# Side-chain swaps in a nanobody against a leucine-rich repeat protein

The target is a leucine-rich repeat protein from Bacteroides acidifaciens, possibly a single domain of it.

Target sequence: MPLGIFQQCQNLTTVTLGSDCESLSDYCFDGCPLQHIYVKAVIPPVCQSNTFSGTENIFADCMLHVPVESLPIYRNHPTWKQFQHIKMSEATGI

Starting nanobody, numbered sequentially along the chain: EVQLVESGGGLVEAGGSLRLSCVASGLGDRAVVQAWFRQVPGQEREFVSHIIVRNGRAYYADSVKGRFTISRDNAKNAMYLQMNELKPDDTAVYYCAALLRIRASASGGSYRWFWGQGTQVTVSS

Here is the predicted structure of the unmutated complex.
């Protein structure tokens, strides 16, 4: 399943982008009321100008979860840094 | 085993330029990001610039964008930071860093930052 193709998903509030996700297409979340995005990729996926278009208030309202080692990279990425809420993903260990 | 050695720091007048170098050993195929950070005593380490090893894309903190350029020379295992139009606010210890994959796994692996010892850059007015 190619990542970034979630357009018009009225019930989609949480999405996980796999560790091999390298890019997101324009409008891939259009119409999705996302509250949580989990990005497993250590390198931030490449975004297009309209990747997050059609997602009302996503940067203000959605929590972005990134790998702990990537936090400085996501916070300084021109697109991903726009998320007002970025936190480290919880470790999977016990 | 992993070593990162910075050089090229020094004293320079405002408006001047410096070129920092970082020579790395022990990275093998494991490095995914090479980066520059800087730190003023009493403050948190600040991101400056990074380059993605796989594709060569470079990214910059807003405070240095347009003045600093990161580059790599694969033949020399070297990374560089060209710093132009230096300001007193650029005064800091500059650290070369690399993000390495230390365990491969089906679920994504684990990663760790490795750091150099730092080189002092001082910009006088």
């Amino acid at each position: 399943m190619p990542l970034g193709i979630f357009q018009q998903c009225q019930n989609l509030t949480t999405v996980t982008l796999g560790s091999d996700c390298e890019s997101l297409s324009d409008y891939c979340f259009d119409g999705c009321p996302l509250q949580h995005i989990y990005v497993k990729a250590v390198i931030p996926p490449v975004c297009q100008s309209n990747t997050f278009s059609g997602t009302e208030n996503i940067f203000a309202d959605c929590m972005l979860h990134v790998p702990v080692e990537s936090l400085p990279i996501y916070r300084n990425h021109p697109t991903w840094k726009q998320f007002q809420h970025i936190k480290m993903s919880e470790a999977t260990g016990i | 085993e992993v070593q990162l050695v910075e050089s090229g720091g020094g004293l320079v007048e405002a408006g001047g330029s410096l070129r920092l170098s970082c020579v790395a050993s022990g990275l093998g195929d494991r490095a995914v990001v090479q980066a520059w950070f800087r730190q003023v005593p009493g403050q948190e380490r600040e991101f400056v610039s990074h380059i993605i090893v796989r594709n060569g894309r470079a990214y910059y903190a807003d405070s240095v964008k347009g003045r600093f350029t990161i580059s790599r020379d694969n033949a020399k295992n070297a990374m560089y930071l060209q710093m132009n139009e230096l300001k007193p606010d650029d005064t800091a210890v500059y650290y070369c860093a690399a993000l390495l994959r230390i365990r491969a796994s089906a679920s994504g692996g684990s990663y760790r930052w490795f750091w150099g010892q730092g080189t002092q850059v001082t910009v006088s007015s």

All structures and binding changes described here are computational predictions, not experimental observations.

## 1. Arg54 to Gly, Trp113 to Phe

The starting nanobody is the first template, meaning the best design so far. Its Arg54, in CDR2, forms a salt bridge with target Glu22. Trp113, in CDR3, hydrogen-bonds to the backbone of target Glu69 and rests against Ile73.

The pair is predicted to be strongly deleterious and is dropped. No reliable complex emerges. Glycine has no charge and phenylalanine no side-chain hydrogen-bond donor, so either loss could be responsible.

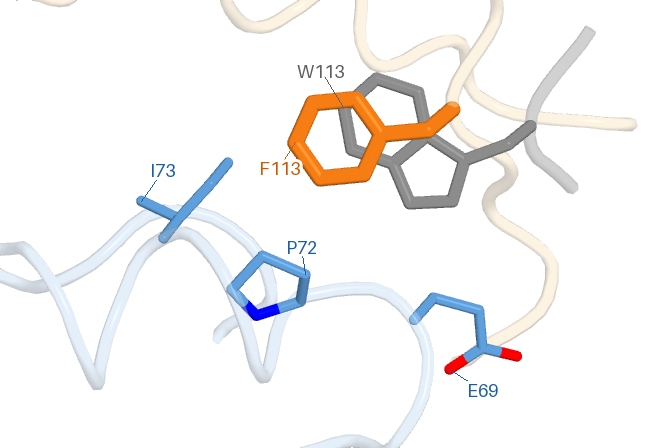
Trp113 to Phe near target Glu69, Pro72 and Ile73, with the old side chain gray, the new one orange and target residues blue. Throughout, dashed lines are the polar contacts of just the one model drawn; the text counts only contacts that most of the models share.

## 2. Tyr59 to Phe, Trp113 to Tyr

Tyr59, in CDR2, lies against target His77 and Pro78. It loses its hydroxyl while Trp113, the partner of target Glu69, becomes a smaller aromatic.

The predicted effect is severely deleterious, leaving the template unchanged. The nanobody's placement becomes uncertain, so keeping both positions aromatic is evidently not enough here.

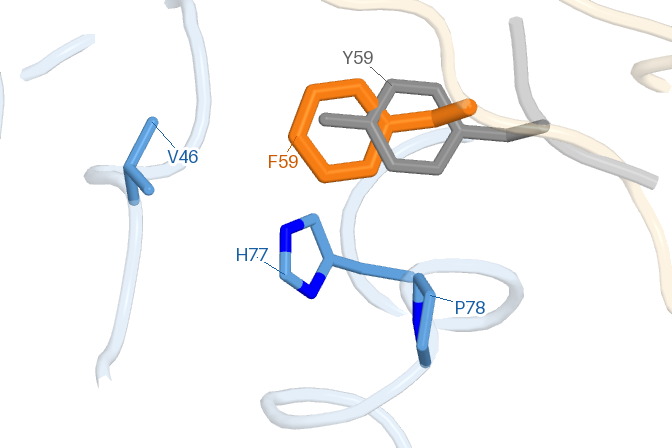
Tyr59 to Phe beside target Val46, His77 and Pro78.

## 3. Ser105 to Arg, Trp113 to Phe

Ser105, in CDR3, has no stable contact with the target. Its swap accompanies another removal of the Trp113 indole from target Glu69 and Ile73.

This step is predicted to be highly deleterious and is discarded. Again no dependable binding mode appears. Phe113, shared with step 1, is the natural suspect, though it is not tested alone.

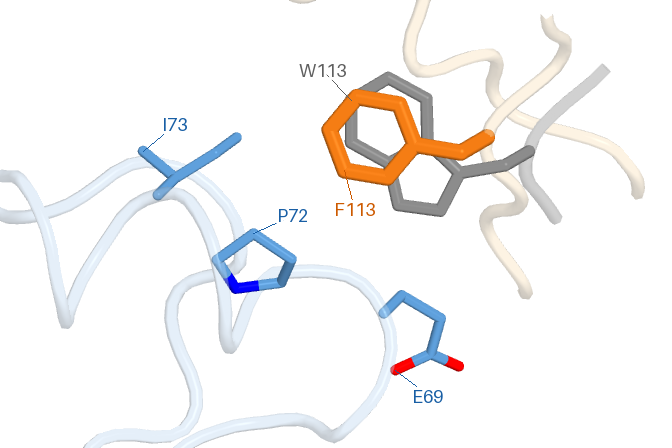
Trp113 to Phe with target Glu69, Pro72 and Ile73.

## 4. Tyr111 to Lys

Tyr111, in CDR3, sets its ring against Val42 in a target loop.

Lysine is predicted to be strongly deleterious, and the template stands. This swap alone leaves the complex poorly defined, probably because a flexible, charged chain is a poor cover for the nonpolar valine.

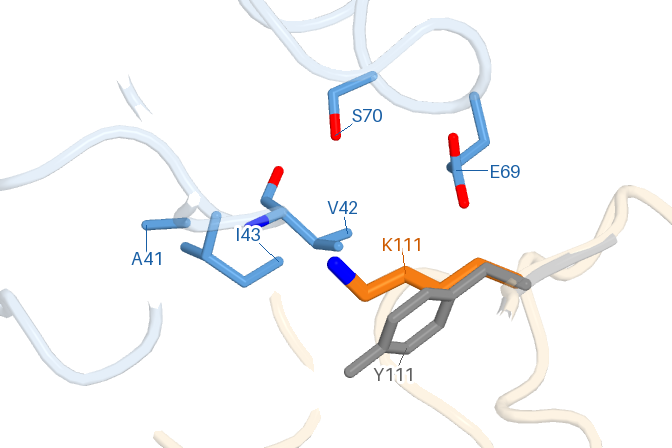
Tyr111 to Lys, overlaid on the earlier pose, near target Ala41, Val42, Ile43, Glu69 and Ser70.

## 5. Tyr59 to Asn, Tyr111 to Phe

Two tyrosines change, one lying on target His77 and Pro78 and the other on Val42.

Together the swaps are predicted to be neutral and are not kept. Asn59 only grazes target Asn76, His77 and Pro78, while Phe111 holds Val42 and Trp113 gains packing against Glu69. The hydroxyl at 111 appears dispensable, although opposing effects could be cancelling.

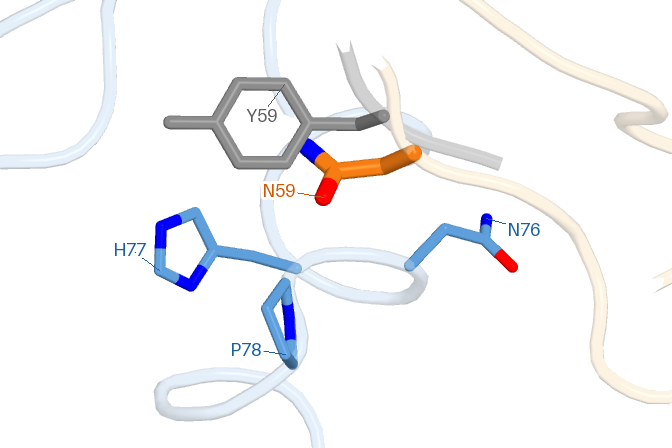
Tyr59 to Asn near target Asn76, His77 and Pro78.

## 6. Asn55 to Asp, Tyr111 to Phe

Asn55, in CDR2, makes no lasting target contact, and Tyr111 covers target Val42.

The combination is predicted to be beneficial and becomes the template. Asp55 still has no steady partner, and Phe111 stays on Val42. A less polar ring may suit the valine, or the added charge may act indirectly, but the contacts do not explain the gain.

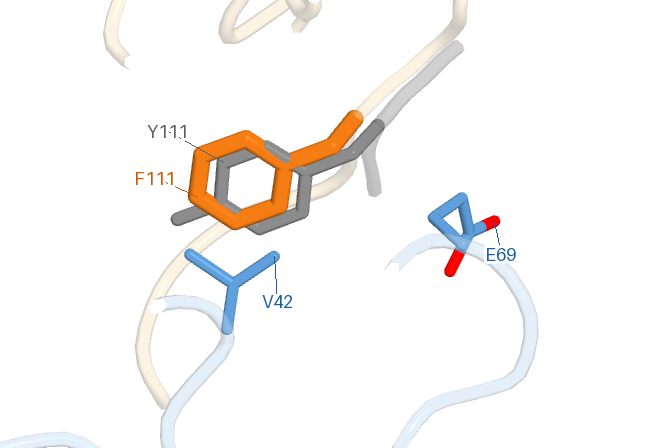
Tyr111 to Phe beside target Val42 and Glu69.

## 7. Ser107 to Gly, Phe111 to Ile, Trp113 to Leu

In CDR3, Ser107 makes a backbone hydrogen bond to target Ser19, Phe111 covers Val42, and Trp113 engages Glu69 and Ile73.

The set is predicted to be severely deleterious and is rejected. No credible docking remains. Aliphatic chains may lack the shape of the two rings, and leucine cannot supply the indole's hydrogen bond.

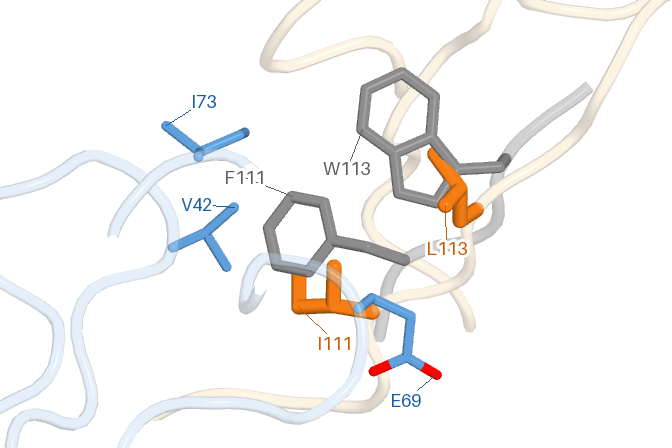
Phe111 to Ile and Trp113 to Leu near target Val42, Glu69 and Ile73.

## 8. His50 to Val

His50, in CDR2, presses against Ile73 on a target helix.

Valine is predicted to be strongly beneficial, giving a new template. It keeps the Ile73 contact, and the nanobody's Arg57 now reaches target Val46. A compact hydrocarbon probably suits isoleucine better than a polar imidazole does, and may let CDR2 settle closer.

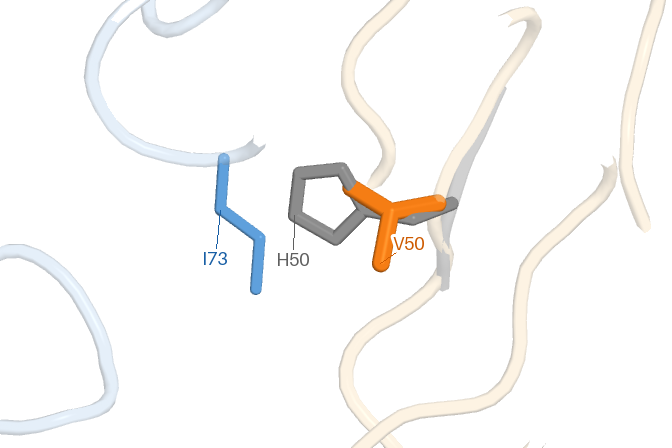
His50 to Val against target Ile73.

## 9. Val32 to Ile, Ile52 to Trp

Val32, in CDR1, only brushes target Ile43, while Ile52, in CDR2, packs against it.

Enlarging both is predicted to be highly deleterious, so neither is retained. Ile32 now packs on target Ile43, and Trp52 on Ile43, Pro44 and Ile73. However, nanobody Val50, Arg54 and Arg57 lose their respective partners, Ile73, Glu22 and Val46. The added bulk seems to wedge the neighboring residues away.

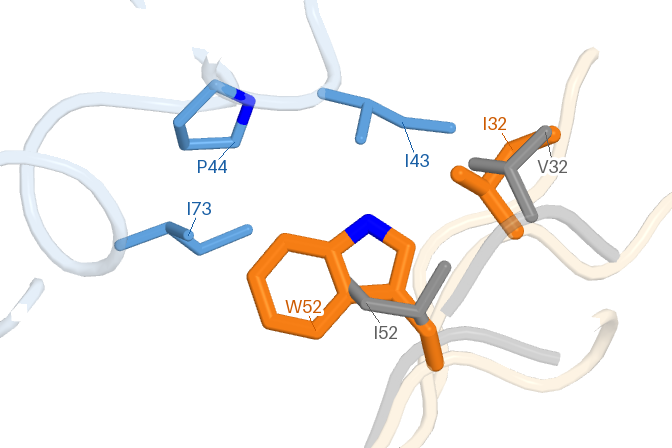
Ile52 to Trp and Val32 to Ile around target Ile43, Pro44 and Ile73.

## 10. Arg54 to His, Arg57 to Tyr, Tyr59 to Thr

Along CDR2, Arg54 pairs with target Glu22, Arg57 leans on Val46, and Tyr59 covers His77 and Pro78.

The predicted result is deleterious, and the template stays. His54 merely skims target Ile43, Tyr57 skims His77 and Pro78, and Thr59 packs only on Pro78. Val50 also loses target Ile73. The cost likely reflects looser packing across CDR2, with no single swap isolated.

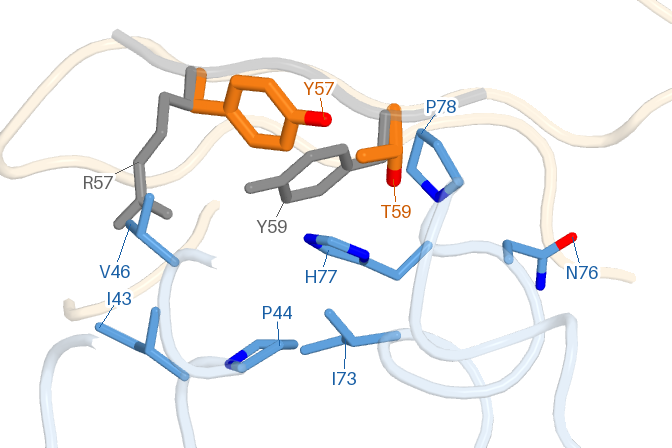
Tyr59 to Thr and Arg57 to Tyr near target Ile43, Pro44, Val46, Ile73, Asn76, His77 and Pro78.

## 11. Ser107 to Leu

The nanobody's Ser107 makes a backbone hydrogen bond to target Ser19.

Leucine is predicted to be neutral and is not adopted. It has no persistent target contact, suggesting that the lost bond contributes little.

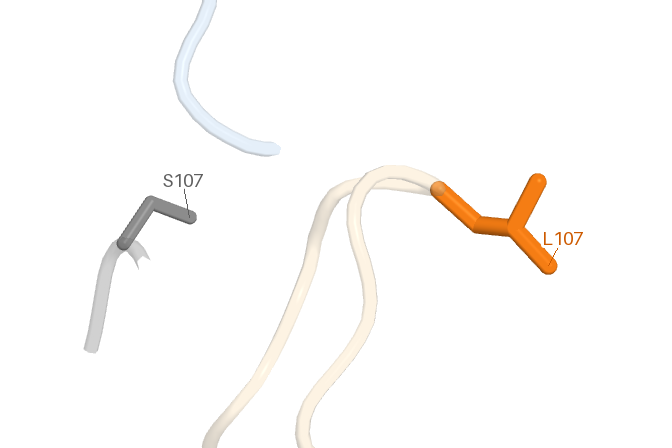
Ser107 to Leu, with the old binder overlaid on the new pose and no target residue close enough to draw.

## 12. Val33 to Trp, Phe111 to Leu, Trp113 to Tyr

Val33, in CDR1, touches target Ile73. Phe111 lies on target Val42 and Glu69, and Trp113 bonds to the Glu69 backbone.

This step is predicted to be deleterious and is set aside. Trp33 spreads over target Val42, Ile43, Glu69, Ser70 and Ile73. Leu111 keeps the old partners, and Tyr113 preserves the hydrogen bond. Nanobody Val32 and Tyr59 gain packing, but Arg57 leaves target Val46. Crowding by Trp33 or a poorer fit of the smaller CDR3 residues may outweigh the extra contacts.

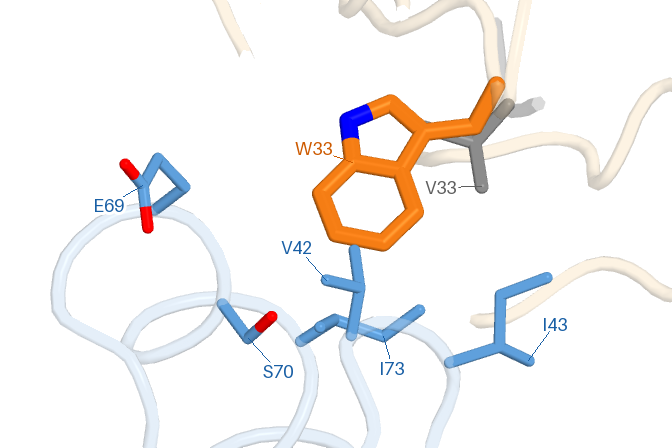
Val33 to Trp among target Val42, Ile43, Glu69, Ser70 and Ile73.

## 13. Trp113 to Asn

Trp113, hydrogen-bonded to the backbone of target Glu69, now changes alone.

Asparagine is predicted to be severely deleterious, and tryptophan stays. The complex can no longer be placed with confidence. Asparagine can donate hydrogen bonds too, so the indole's reach and broad surface probably matter.

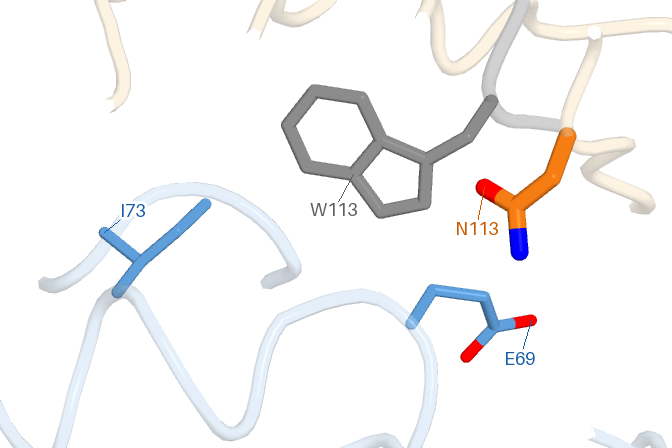
Trp113 to Asn near target Glu69 and Ile73.

## 14. Val33 to Ala, Tyr59 to Trp, Ser107 to Gly

Val33 touches target Ile73, Tyr59 covers His77 and Pro78, and Ser107 bonds to Ser19.

The trio is predicted to be beneficial and is carried forward as the template. Trp59 spans target Pro44, Ile73, Asn76, His77 and Pro78, and hydrogen-bonds to the Ile73 backbone. Ala33 scarcely touches target Ile43, and Gly107 has no steady partner. Nanobody Val32 now packs on Ile43, and Arg57 bonds to the Pro44 backbone. The indole, bridging a target loop and helix, is the likeliest contributor, but the swaps are not separated.

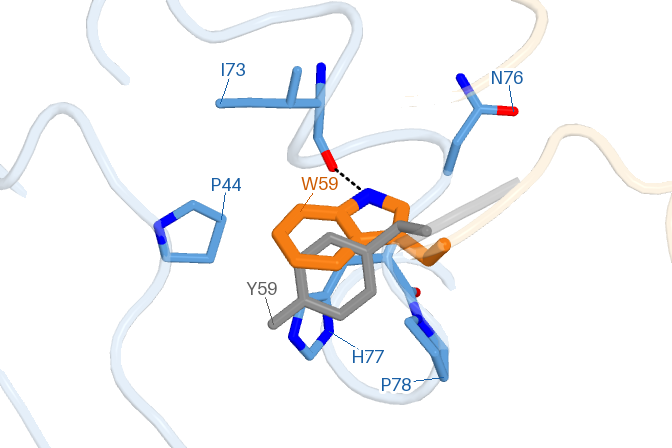
Tyr59 to Trp against target Pro44, Ile73, Asn76, His77 and Pro78.

## 15. Gly108 to Glu

Gly108, in CDR3, makes only glancing contact with target Ser19.

The predicted effect is neutral, so glycine remains. Glu108 touches Ala91 near the target's C-terminus, apparently too peripheral a contact to matter.

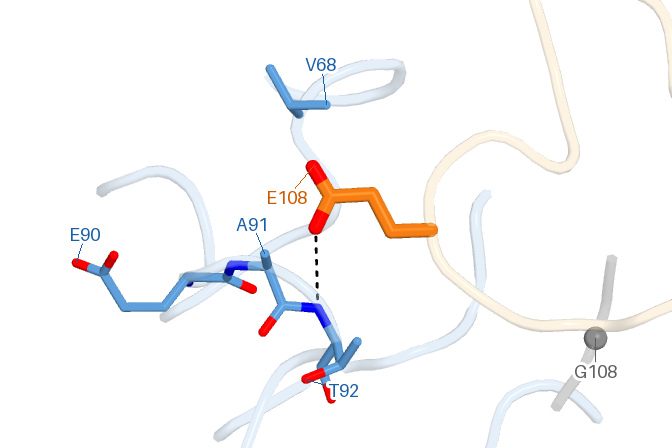
Gly108 to Glu, with the old binder overlaid on the new pose, near target Val68, Glu90, Ala91 and Thr92.

## 16. Arg54 to Tyr

The nanobody's Arg54 forms the salt bridge with target Glu22.

Tyrosine is predicted to be neutral and is not taken up. It finds no stable partner, implying that the bridge adds little in this template, perhaps because water competes for both charges.

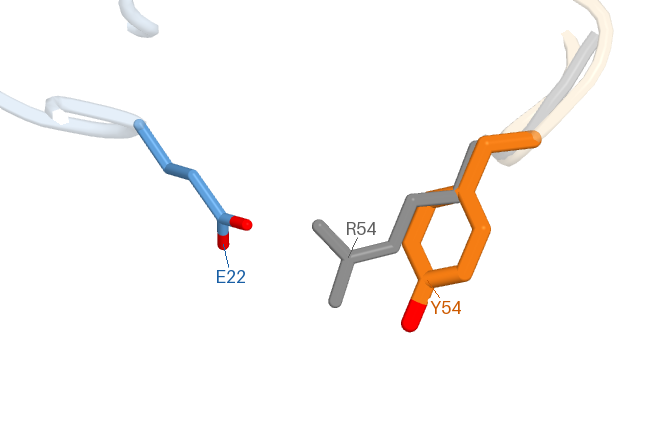
Arg54 to Tyr near target Glu22.

## 17. Ser110 to Asn

Ser110, in CDR3, has no sustained contact with the target.

This swap is predicted to be neutral, and the template is unchanged. Asn110 is equally unengaged, as might be expected when one small polar residue replaces another.

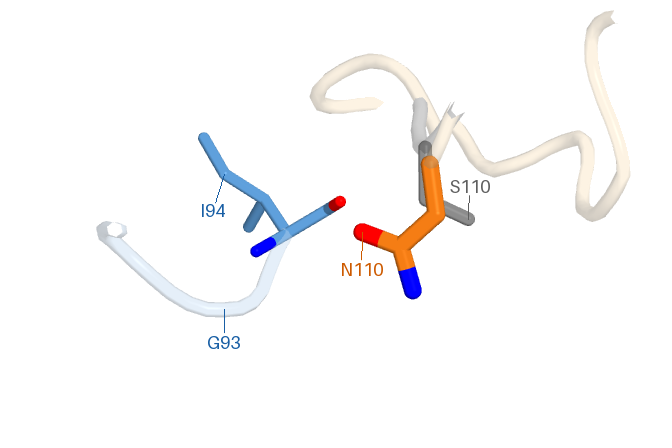
Ser110 to Asn near target Gly93 and Ile94.

## 18. Arg57 to His, Phe111 to Tyr

Arg57 bonds to the backbone of target Pro44 and leans on Val46, while Phe111 covers Val42.

The pair is predicted to be neutral and is not kept. His57 just brushes target His77, Tyr111 holds Val42, and Arg54 gains packing on Glu22. Arg57's contacts seem expendable in this setting, and either ring serves at 111.

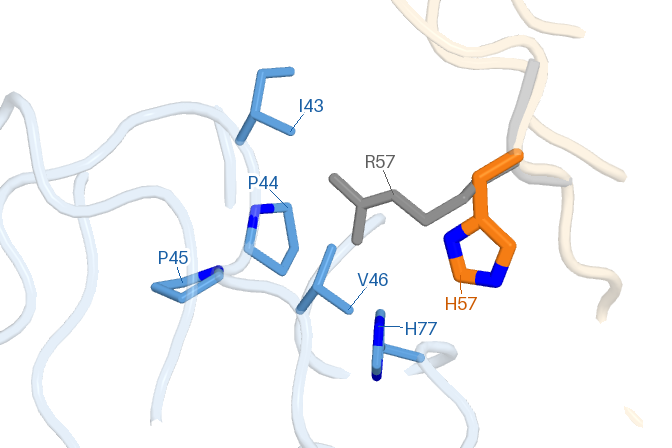
Arg57 to His near target Ile43, Pro44, Pro45, Val46 and His77.

## The resulting design

The best design is the template from step 14, carrying Ala33, Val50, Asp55, Trp59, Gly107 and Phe111. Its interface is modelled with confidence, and it is predicted to bind far better than the start.

Final sequence: EVQLVESGGGLVEAGGSLRLSCVASGLGDRAVAQAWFRQVPGQEREFVSVIIVRDGRAWYADSVKGRFTISRDNAKNAMYLQMNELKPDDTAVYYCAALLRIRASAGGGSFRWFWGQGTQVTVSS

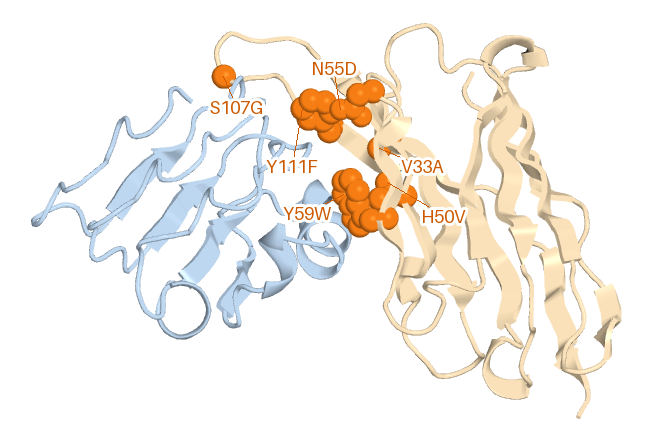
The whole complex, with the target pale blue, the nanobody pale orange and side chains that differ from the start as orange spheres.

## What the target wants

The predictions favor close, largely nonpolar packing over the target's Val42 to Val46 loop and the stretch from Glu69 to Pro78. On the nanobody, they favor Trp113 bonded to the Glu69 backbone, Phe or Tyr at 111 over Val42, and a compact valine in place of His50. Trp59, reaching from target Pro44 to Pro78, is favored in company with Ala33 and Gly107.

Nanobody Val32 and Ile52 cover target Ile43. Framework Phe37 and Phe47 lie on target Pro72, with Phe47 also on Asn76, and Asp62 pairs with Lys81, though these framework positions are untested. Nanobody Arg54, Arg57 and positions 107, 108 and 110 appear more tolerant of change.

The predictions argue against replacing Trp113, placing lysine at 111, or enlarging 32 and 52 together. Tryptophan at 33 is also suspect, since added contacts seem to help only when the surrounding fit survives.